An arginine closes the chain of the target, a universal stress protein from Saliphagus, placing a long, positively charged side chain just past the end of a largely hydrophobic strand. That strand, its neighboring loops and nearby helices form the site addressed here by a 64-residue minibinder. All structures are computed, and every verdict on binding is a prediction drawn from a modeled interface rather than a measurement.

Target sequence: MRILLAYDGSPAAETALGLAISRYGDDELVALYVAEVDPTTYDASAFGGGTDDVPDSDEAEAVLEEARERAVQEGYELETAVEQGSPSDVIAEYADEHGFDQIVMGTHGRQSISEVIVGSTAEQVVRNSPVPVLTVR

Starting binder: RPWFSDFFKYYLFSPNGRYSAGIDEDRGIIKLFDEDGDEEEFEYDPDSEDAIDVAERLLEEKAQ

Predicted structure:
Amino acid sequence: MRILLAYDGSPAAETALGLAISRYGDDELVALYVAEVDPTTYDASAFGGGTDDVPDSDEAEAVLEEARERAVQEGYELETAVEQGSPSDVIAEYADEHGFDQIVMGTHGRQSISEVIVGSTAEQVVRNSPVPVLTVR
Amino acid sequence: RPWFSDFFKYYLFSPNGRYSAGIDEDRGIIKLFDEDGDEEEFEYDPDSEDAIDVAERLLEEKAQ
């Protein structure tokens, strides 16, 4: 199977990564980071050539490097991907477009206000997903 | 609806969220939910079956 792991570096996403490796380690896992970018606050010309650099590329690489390092500790070589846009729309759309069979994700994201926040992203992905979704707390 | 309640560490959702399965591995219990709030509770043996495999089977049976 092809399993899409939505990964934003939150504690729930790290738990979901561990579960995904443990249960789907013989399958193809891809960890997806979605960079939220407001077009009015990002100017490609401000970063010296723009189209060669993905917005938030340093943050995306840092987050996904953490995922890859965790996967190595578990004995797994993790594939990773970066997309831009609204996480809830992009996660479901990416899974469909790339022929994934299942989504794995945390129940809440990197929200810094409260550790008990139930993420609207997870709820929206579940409602829009053409494939099964496994959520991890 | 408590699809996302703190009572379950894992949930498996069928496509478009029509059904969900809350998994309690410590008790060997899987609770199925639909969007209408109907609930069914199932026991399984955590020593002999994988919880997610059981939940997948139950959700497939529900969708038929």
């Amino acid at each position: 199977m092809r399993i899409l792991l939505a990964y934003d570096g939150s504690p729930a996403a790290e738990t979901a990564l561990g579960l995904a490796i443990s249960r789907y380690g013989d399958d193809e896992l891809v960890a997806l980071y979605v960079a939220e970018v407001d077009p009015t606050t990002y100017d490609a010309s401000a970063f010296g050539g723009g189209t060669d650099d993905v917005p938030d590329s340093d943050e995306a690489e840092a987050v996904l490097e953490e995922a890859r390092e965790r996967a190595v500790q578990e004995g797994y070589e993790l594939e990773t991907a970066v997309e831009q846009g609204s996480p809830s729309d992009v996660i479901a759309e990416y899974a469909d477009e790339h022929g994934f069979d299942q989504i794995v994700m945390g129940t809440h994201g990197r929200q810094s206000i409260s550790e008990v926040i139930v993420g609207s992203t997870a709820e929206q992905v579940v409602r829009n997903s053409p494939v099964p979704v496994l959520t991890v707390r | 609806r408590p699809w996302f309640s703190d009572f379950f560490k894992y949930y498996l959702f069928s496509p478009n969220g029509r059904y969900s399965a809350g998994i309690d591995e410590d008790r060997g219990i899987i609770k199925l939910f639909d969007e209408d709030g109907d609930e069914e509770e199932f026991e399984y043996d955590p020593d002999s079956e994988d919880a997610i495999d059981v939940a997948e089977r139950l959700l497939e049976e529900k969708a038929q």

Mutated residues always belong to the binder. Residues numbered above 100, along with Leu19, Arg23 and Tyr24, belong to the target.

At the outset, the binder's first strand pairs with the target's through backbone hydrogen bonds, from Tyr11 to Thr135 and from Phe13 to Val133. Flanking loops add backbone bonds from Lys9 to Arg137, Asn16 to Ser129 and Gly17 to Val126. The binder's Trp3 and Phe4 rest against the target helix bearing Val126, while Asp6 and Asp50 form salt bridges with Arg137 and Arg23, respectively. Each candidate is made from the incumbent, the leading design at that moment, and judged against it.

The first candidate has asparagine in place of Asp38, and its predicted binding parallels the incumbent's. Neither side chain at this fourth-strand position makes lasting contact with the target, which probably explains why removing the charge matters little. The starting design stays.

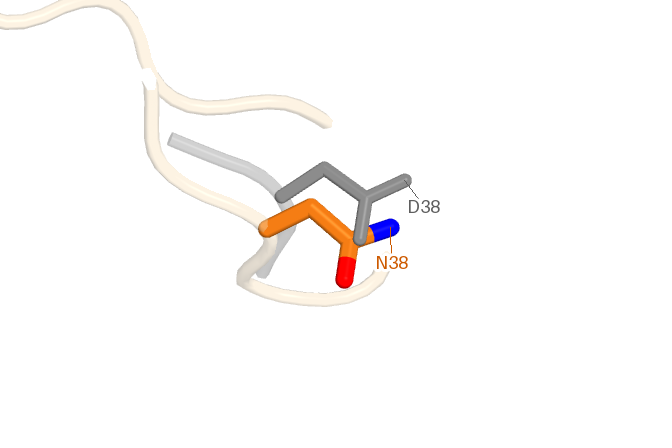
Asparagine in place of Asp38, with no target residue near enough to draw; close-ups show the old side chain in gray, the new in orange and target residues in blue. Each close-up shows one of several predicted models, with close polar atoms joined by dashes; a bond that most other predictions lack is treated as absent in the text.

Tyrosine in place of Leu12, glutamine in place of Glu25 and alanine in place of Asp50 are together predicted to be detrimental. On the pairing strand, Tyr12 keeps Leu134 and also reaches Pro132, but Ala50 cannot form the loop's salt bridge with Arg23. The binder's Trp3 and Phe4 lose Arg127 and Glu123, and loop position 25 stays clear of the target. The missing charge pair is one plausible cost, though no mutation is isolated.

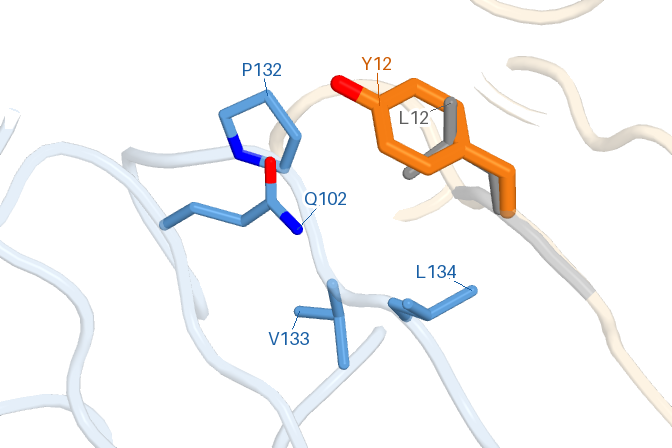
Tyrosine in place of Leu12, beside the target's Gln102, Pro132, Val133 and Leu134.

With glutamine in place of Asp6, valine in place of Tyr10 and methionine in place of Phe13, predicted binding goes down sharply. Neutral Gln6 gives up the salt bridge with Arg137. On the strand, the short Val10 meets Leu134 instead of Leu19 and Val136, while Met13 retains Val126 and Val133 but no longer covers Thr135. Any of these losses could contribute.

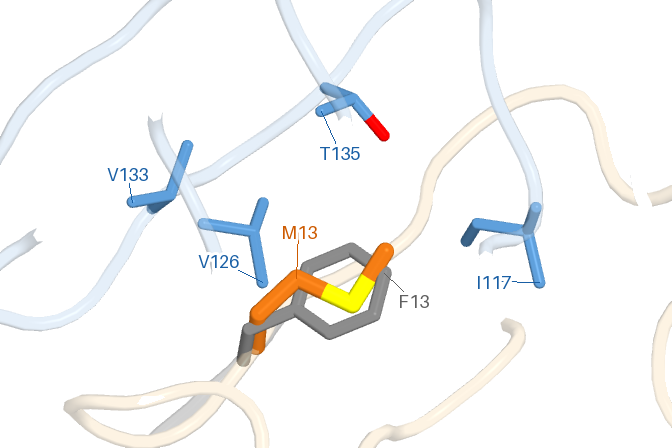
Methionine in place of Phe13, with the target's Ile117, Val126, Val133 and Thr135.

Aspartate in place of Glu25, glutamate in place of Asp50 and threonine in place of Ile52 are expected to leave the binder holding about as tightly. Position 25 remains uninvolved, and Glu50 preserves the bridge to Arg23. In the binder's helix, the smaller, more polar Thr52 keeps Leu134 but releases Leu19 and Arg23, so full coverage of this patch seems dispensable. A tie leaves the incumbent unchanged.

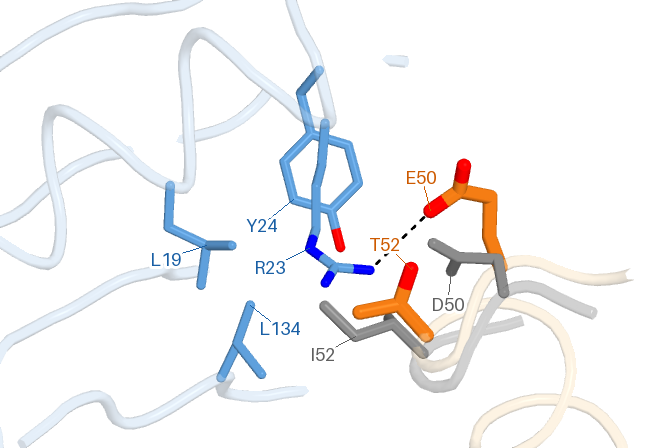
Threonine in place of Ile52 and glutamate in place of Asp50, near the target's Leu19, Arg23, Tyr24 and Leu134.

The next candidate combines aspartate in place of Phe13, tyrosine in place of Glu25 and proline in place of Glu35. The computed verdict is strongly destabilizing. No reliable bound arrangement emerges, so new contacts cannot be described. Burying a carboxylate where the phenyl ring covered Val126, Val133 and Thr135 should be costly, although the loop mutations may share the blame; Glu35 had only grazed Arg127.

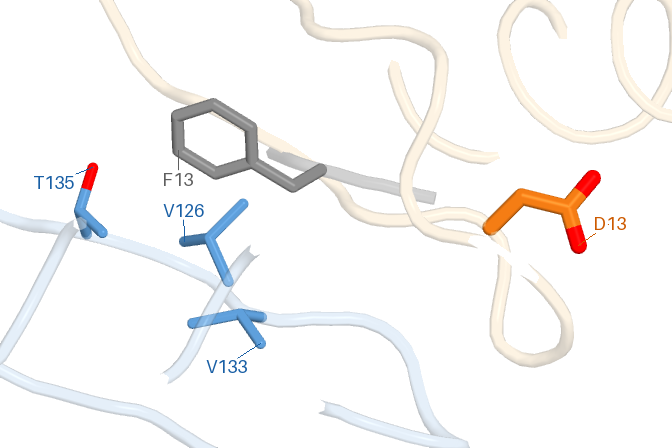
Aspartate in place of Phe13, laid onto the earlier design's pose, with the target's Val126, Val133 and Thr135.

A candidate with leucine in place of Tyr11, lysine in place of Pro15 and arginine in place of Asn16 roughly matches the incumbent in predicted binding. Leu11 maintains the strand pairing with Thr135. In the following loop, Lys15 keeps Pro130 and Val131 but loses Pro132, while Arg16 lies along Asn128, Ser129 and Pro130 and hydrogen-bonds to the Asn128 backbone. Elsewhere the binder's Phe7 gains Arg137 as Trp3 and Phe4 shed contacts, so gains and losses may cancel.

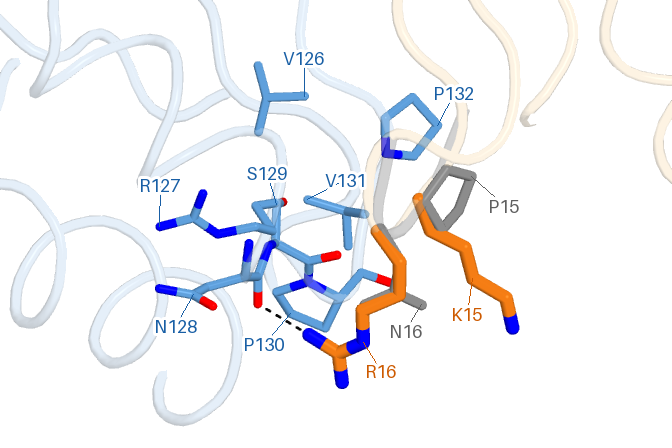
Arginine in place of Asn16 and lysine in place of Pro15, along the target's Val126 through Pro132.

For modeled binding, aspartate in place of Phe4, phenylalanine in place of Leu12 and glutamine in place of Ile52 are jointly unfavorable. Asp4 abandons Val118, Glu123 and Val126, a surface that offers a carboxylate only hydrophobic groups and a like charge, and the binder's Trp3 shifts toward the vacancy. Phe12 adds Pro132, while Gln52 trades its packing for hydrogen bonds to Tyr24 and Gln102. The new contacts apparently fail to repay the lost ones.

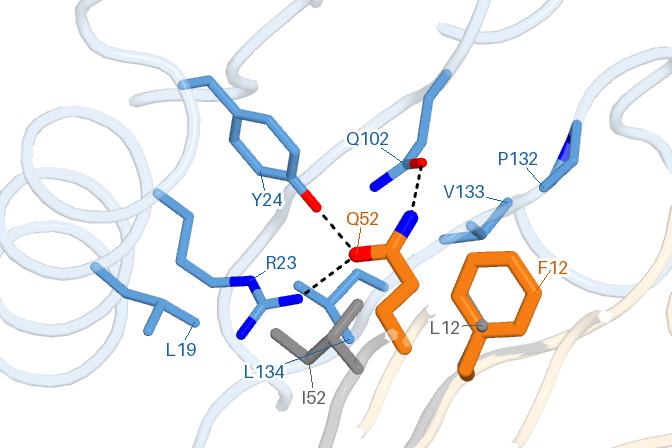
Glutamine in place of Ile52 and phenylalanine in place of Leu12, amid the target's Leu19, Arg23, Tyr24, Gln102 and Leu134.

Put isoleucine in place of Lys9, glutamate in place of Asp50 and proline in place of Glu56, and predicted binding stays put. Ile9 keeps the bond to Arg137, which runs through the backbone and needs no lysine. Glu50 this time only brushes Arg23, suggesting that this bridge is not essential. Pro56, in the helix, gives up faint contacts with Tyr24 and Gln102, while the binder's Ile52 picks up Tyr24.

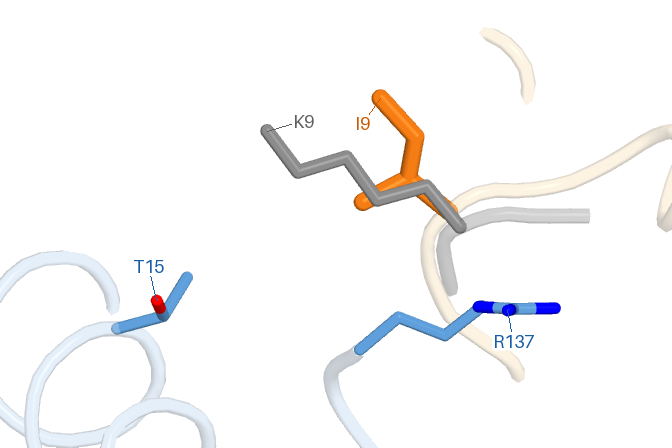
Isoleucine in place of Lys9, beside the target's Thr15 and Arg137.

Glutamine in place of Glu56, on its own, probably leaves modeled binding just as tight. The glutamate skims Tyr24 and Gln102, and the amide skims only Gln102. In this pose the position appears too peripheral for its charge to count.

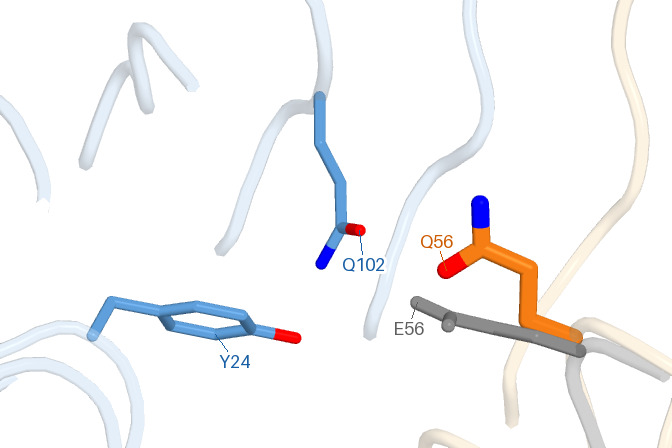
Glutamine in place of Glu56, near the target's Tyr24 and Gln102.

Another candidate carries aspartate in place of Lys9, leucine in place of Pro15 and glutamate in place of Asp50. The prediction is heavily destabilizing. Asp9 retains the backbone bond to Arg137, and Glu50 has only a glancing contact with Arg23, as in an earlier tie. Leu15, however, loses the whole Pro130, Val131 and Pro132 surface. That loss is a likely contributor, though the charge reversal at position 9 cannot be excluded.

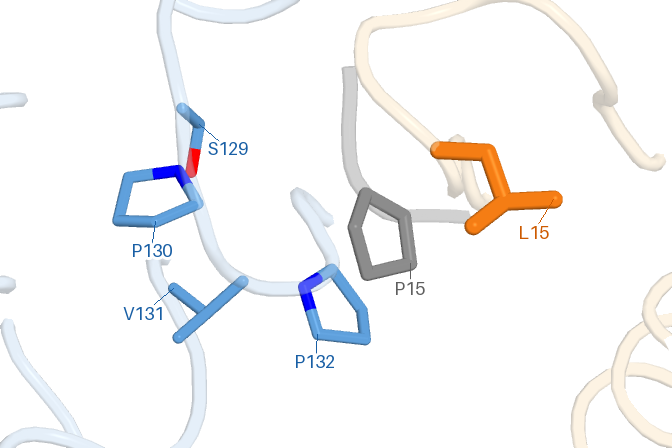
Leucine in place of Pro15, opposite the target's Ser129, Pro130, Val131 and Pro132.

With glutamate in place of Lys9, glutamine in place of Asn16 and arginine in place of Gly17, the binder underperforms the incumbent by a wide predicted margin. Glu9 and Gln16 preserve their backbone bonds. Arg17 lies against Val126 and Arg127, but it forfeits glycine's backbone bond to Val126 and brings its positive charge close to that of Arg127. Both crowding and repulsion are plausible in this loop.

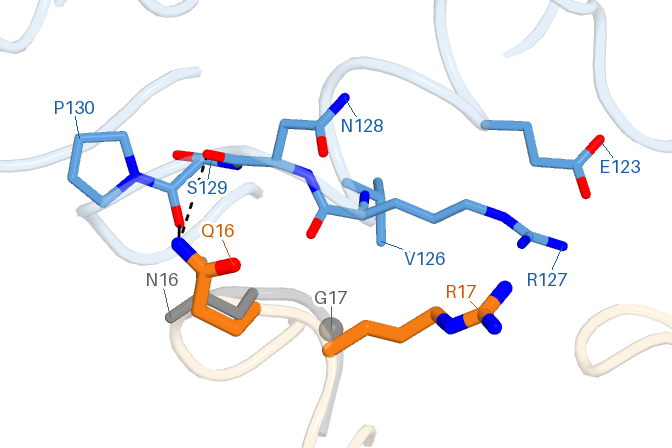
Glutamine in place of Asn16 and arginine in place of Gly17, with the target's Glu123 and Val126 through Pro130.

Phenylalanine in place of Tyr10, lysine in place of Leu12 and phenylalanine in place of Gly17 are computed to be severely detrimental as a set. Phe10 keeps Leu19 and Val136, and Lys12 stays against Leu134 while hydrogen-bonding to Gln102. Phe17 makes only slight contact with Val126 and Arg127, and the backbone bond is again missing. Since an uncharged residue also disrupts that bond, the likelier common problem is that this turn has no room for a large side chain.

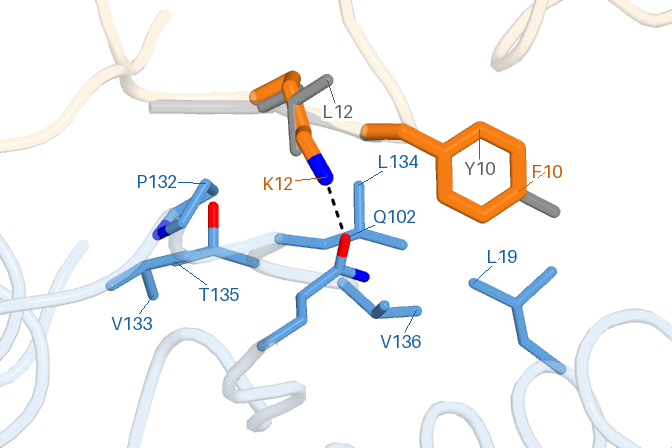
Phenylalanine in place of Tyr10 and lysine in place of Leu12, with the target's Leu19, Gln102 and Pro132 through Val136.

If the binder takes serine in place of Arg1, proline in place of Ser5 and tyrosine in place of Phe7, predicted binding goes up. None of the original residues in this N-terminal loop holds the target steadily. Now Ser1 hydrogen-bonds to Glu123, Tyr7 rests against Val116 and Arg137, and the binder's Phe8 gains a backbone hydrogen bond to Arg137. Pro5 makes no lasting contact but may stiffen the loop. The credit belongs to the set, and this candidate becomes the incumbent.

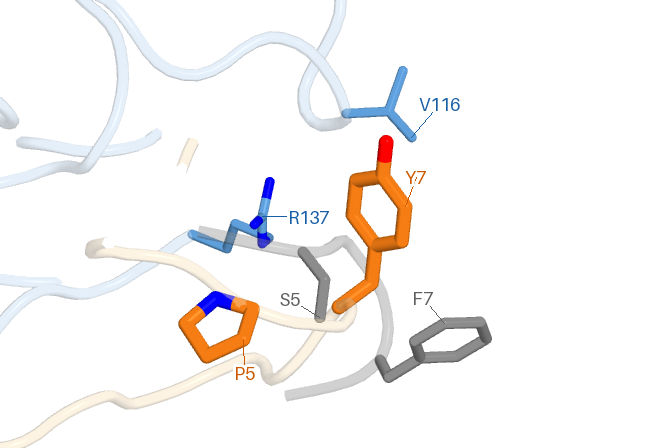
Tyrosine in place of Phe7 and proline in place of Ser5, with the target's Val116 and Arg137.

Serine in place of Pro15 is expected to leave the binder holding less tightly. The small polar side chain keeps only Val131, losing Pro130 and Pro132, and the recently gained contacts of Tyr7 and Phe8 also disappear. This lone mutation suggests that coverage of the target's proline-rich loop matters. Lysine, tolerated earlier among other mutations, retained more of that surface.

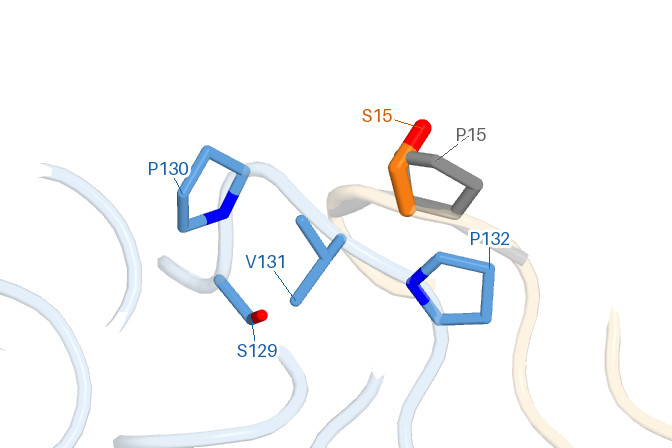
Serine in place of Pro15, facing the target's Ser129, Pro130, Val131 and Pro132.

The next mutation is leucine in place of Phe13, and the modeled verdict is strongly destabilizing. Like methionine, leucine keeps Val126, Val133 and the backbone bond but misses Thr135. A salt bridge that the incumbent's Glu56 makes with Arg23 is also lost. Hydrophobicity alone seems insufficient here, and the hollow appears to need the breadth of the aromatic ring.

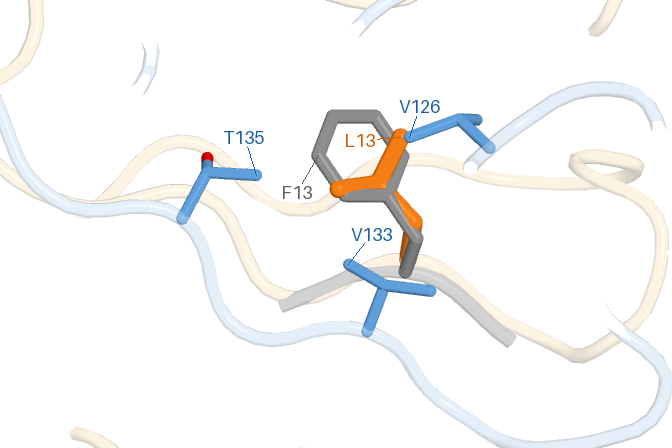
Leucine in place of Phe13, with the target's Val126, Val133 and Thr135.

The candidate with lysine in place of Tyr10 outperforms the incumbent in predicted binding. Lys10 still lies against Leu19, presumably through its aliphatic stem, but gives up Val136, while the binder's neighboring Lys9 gains packing with Arg137. These contacts do not clearly explain the gain, although they show that a ring is not required at this strand position. The lysine is carried forward.

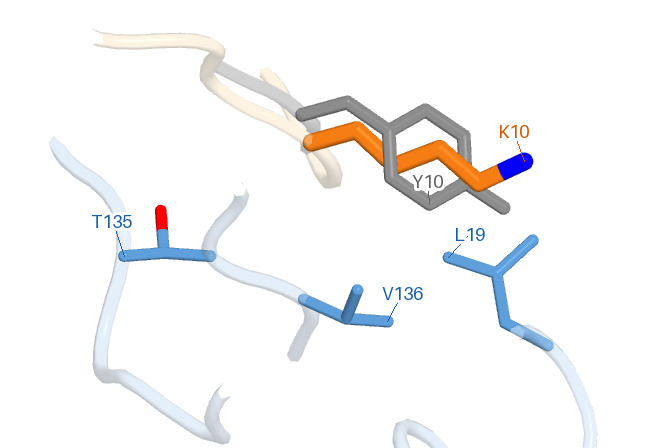
Lysine in place of Tyr10, near the target's Leu19, Thr135 and Val136.

Leucine in place of Trp3, tryptophan in place of Tyr11 and tyrosine in place of Phe33 are together predicted to be beneficial. By this stage Trp3 has no persistent hold on the target, whereas the smaller Leu3 settles against Glu123, Val126 and Arg127. Trp11 preserves the backbone bond to Thr135, Tyr33 in the third strand stays out of contact, and Lys9 loses its extra packing. Leu3 is the most visible explanation, though it is not tested alone. All three mutations are kept.

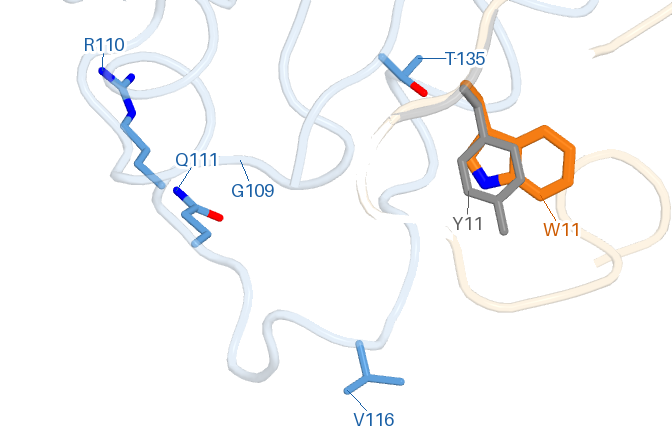
Tryptophan in place of Tyr11, with the target's Gly109, Arg110, Gln111, Val116 and Thr135.

This last incumbent is the best design overall, with a confidently modeled interface and predicted binding far better than at the start. It carries the new Ser1, Leu3, Pro5, Tyr7, Lys10, Trp11 and Tyr33.

Final binder: SPLFPDYFKKWLFSPNGRYSAGIDEDRGIIKLYDEDGDEEEFEYDPDSEDAIDVAERLLEEKAQ

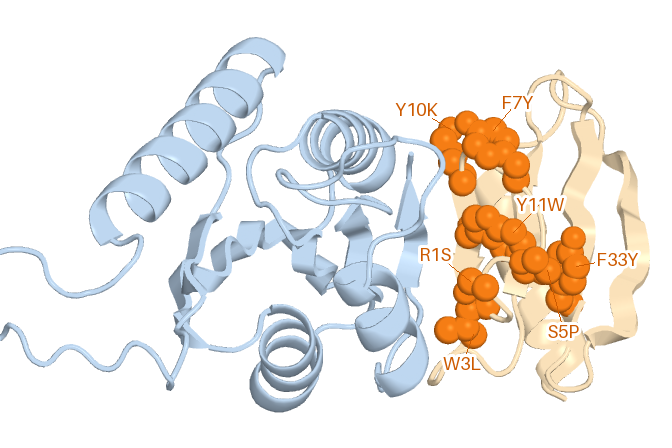
The final complex, with the target in pale blue, the binder in pale orange and side chains that differ from the start as orange spheres.

For this target, the predictions favor a binder that pairs with the terminal strand and continues its backbone bonding into the loops, through binder positions 9, 11, 13, 16 and 17. The clearest side-chain preferences are phenylalanine at 13, spanning Val126, Val133 and Thr135, and proline at 15, covering Pro130 through Pro132. Glycine at 17 appears to let the backbone reach Val126. Lysine is preferred to tyrosine at 10, beside Leu19, and leucine at 12 sits against Leu134.

With less certainty, because the mutations come in groups, the predictions favor an N-terminal loop offering a small hydroxyl to Glu123 from position 1, hydrophobic residues at 3 and 4 against the target's helix, and tyrosine at 7 against Arg137. The binder's Asp50, Asp53 and Glu56 finally pair with Arg23, next to the packing of Ile52, but this region tolerates several substitutions. The changes to avoid are a smaller or charged residue at 13, a residue at 15 that uncovers the target's loop, bulk at 17 and probably an acid at 4. Acids at 9 are also suspect, since they appear only in candidates predicted to bind much more weakly.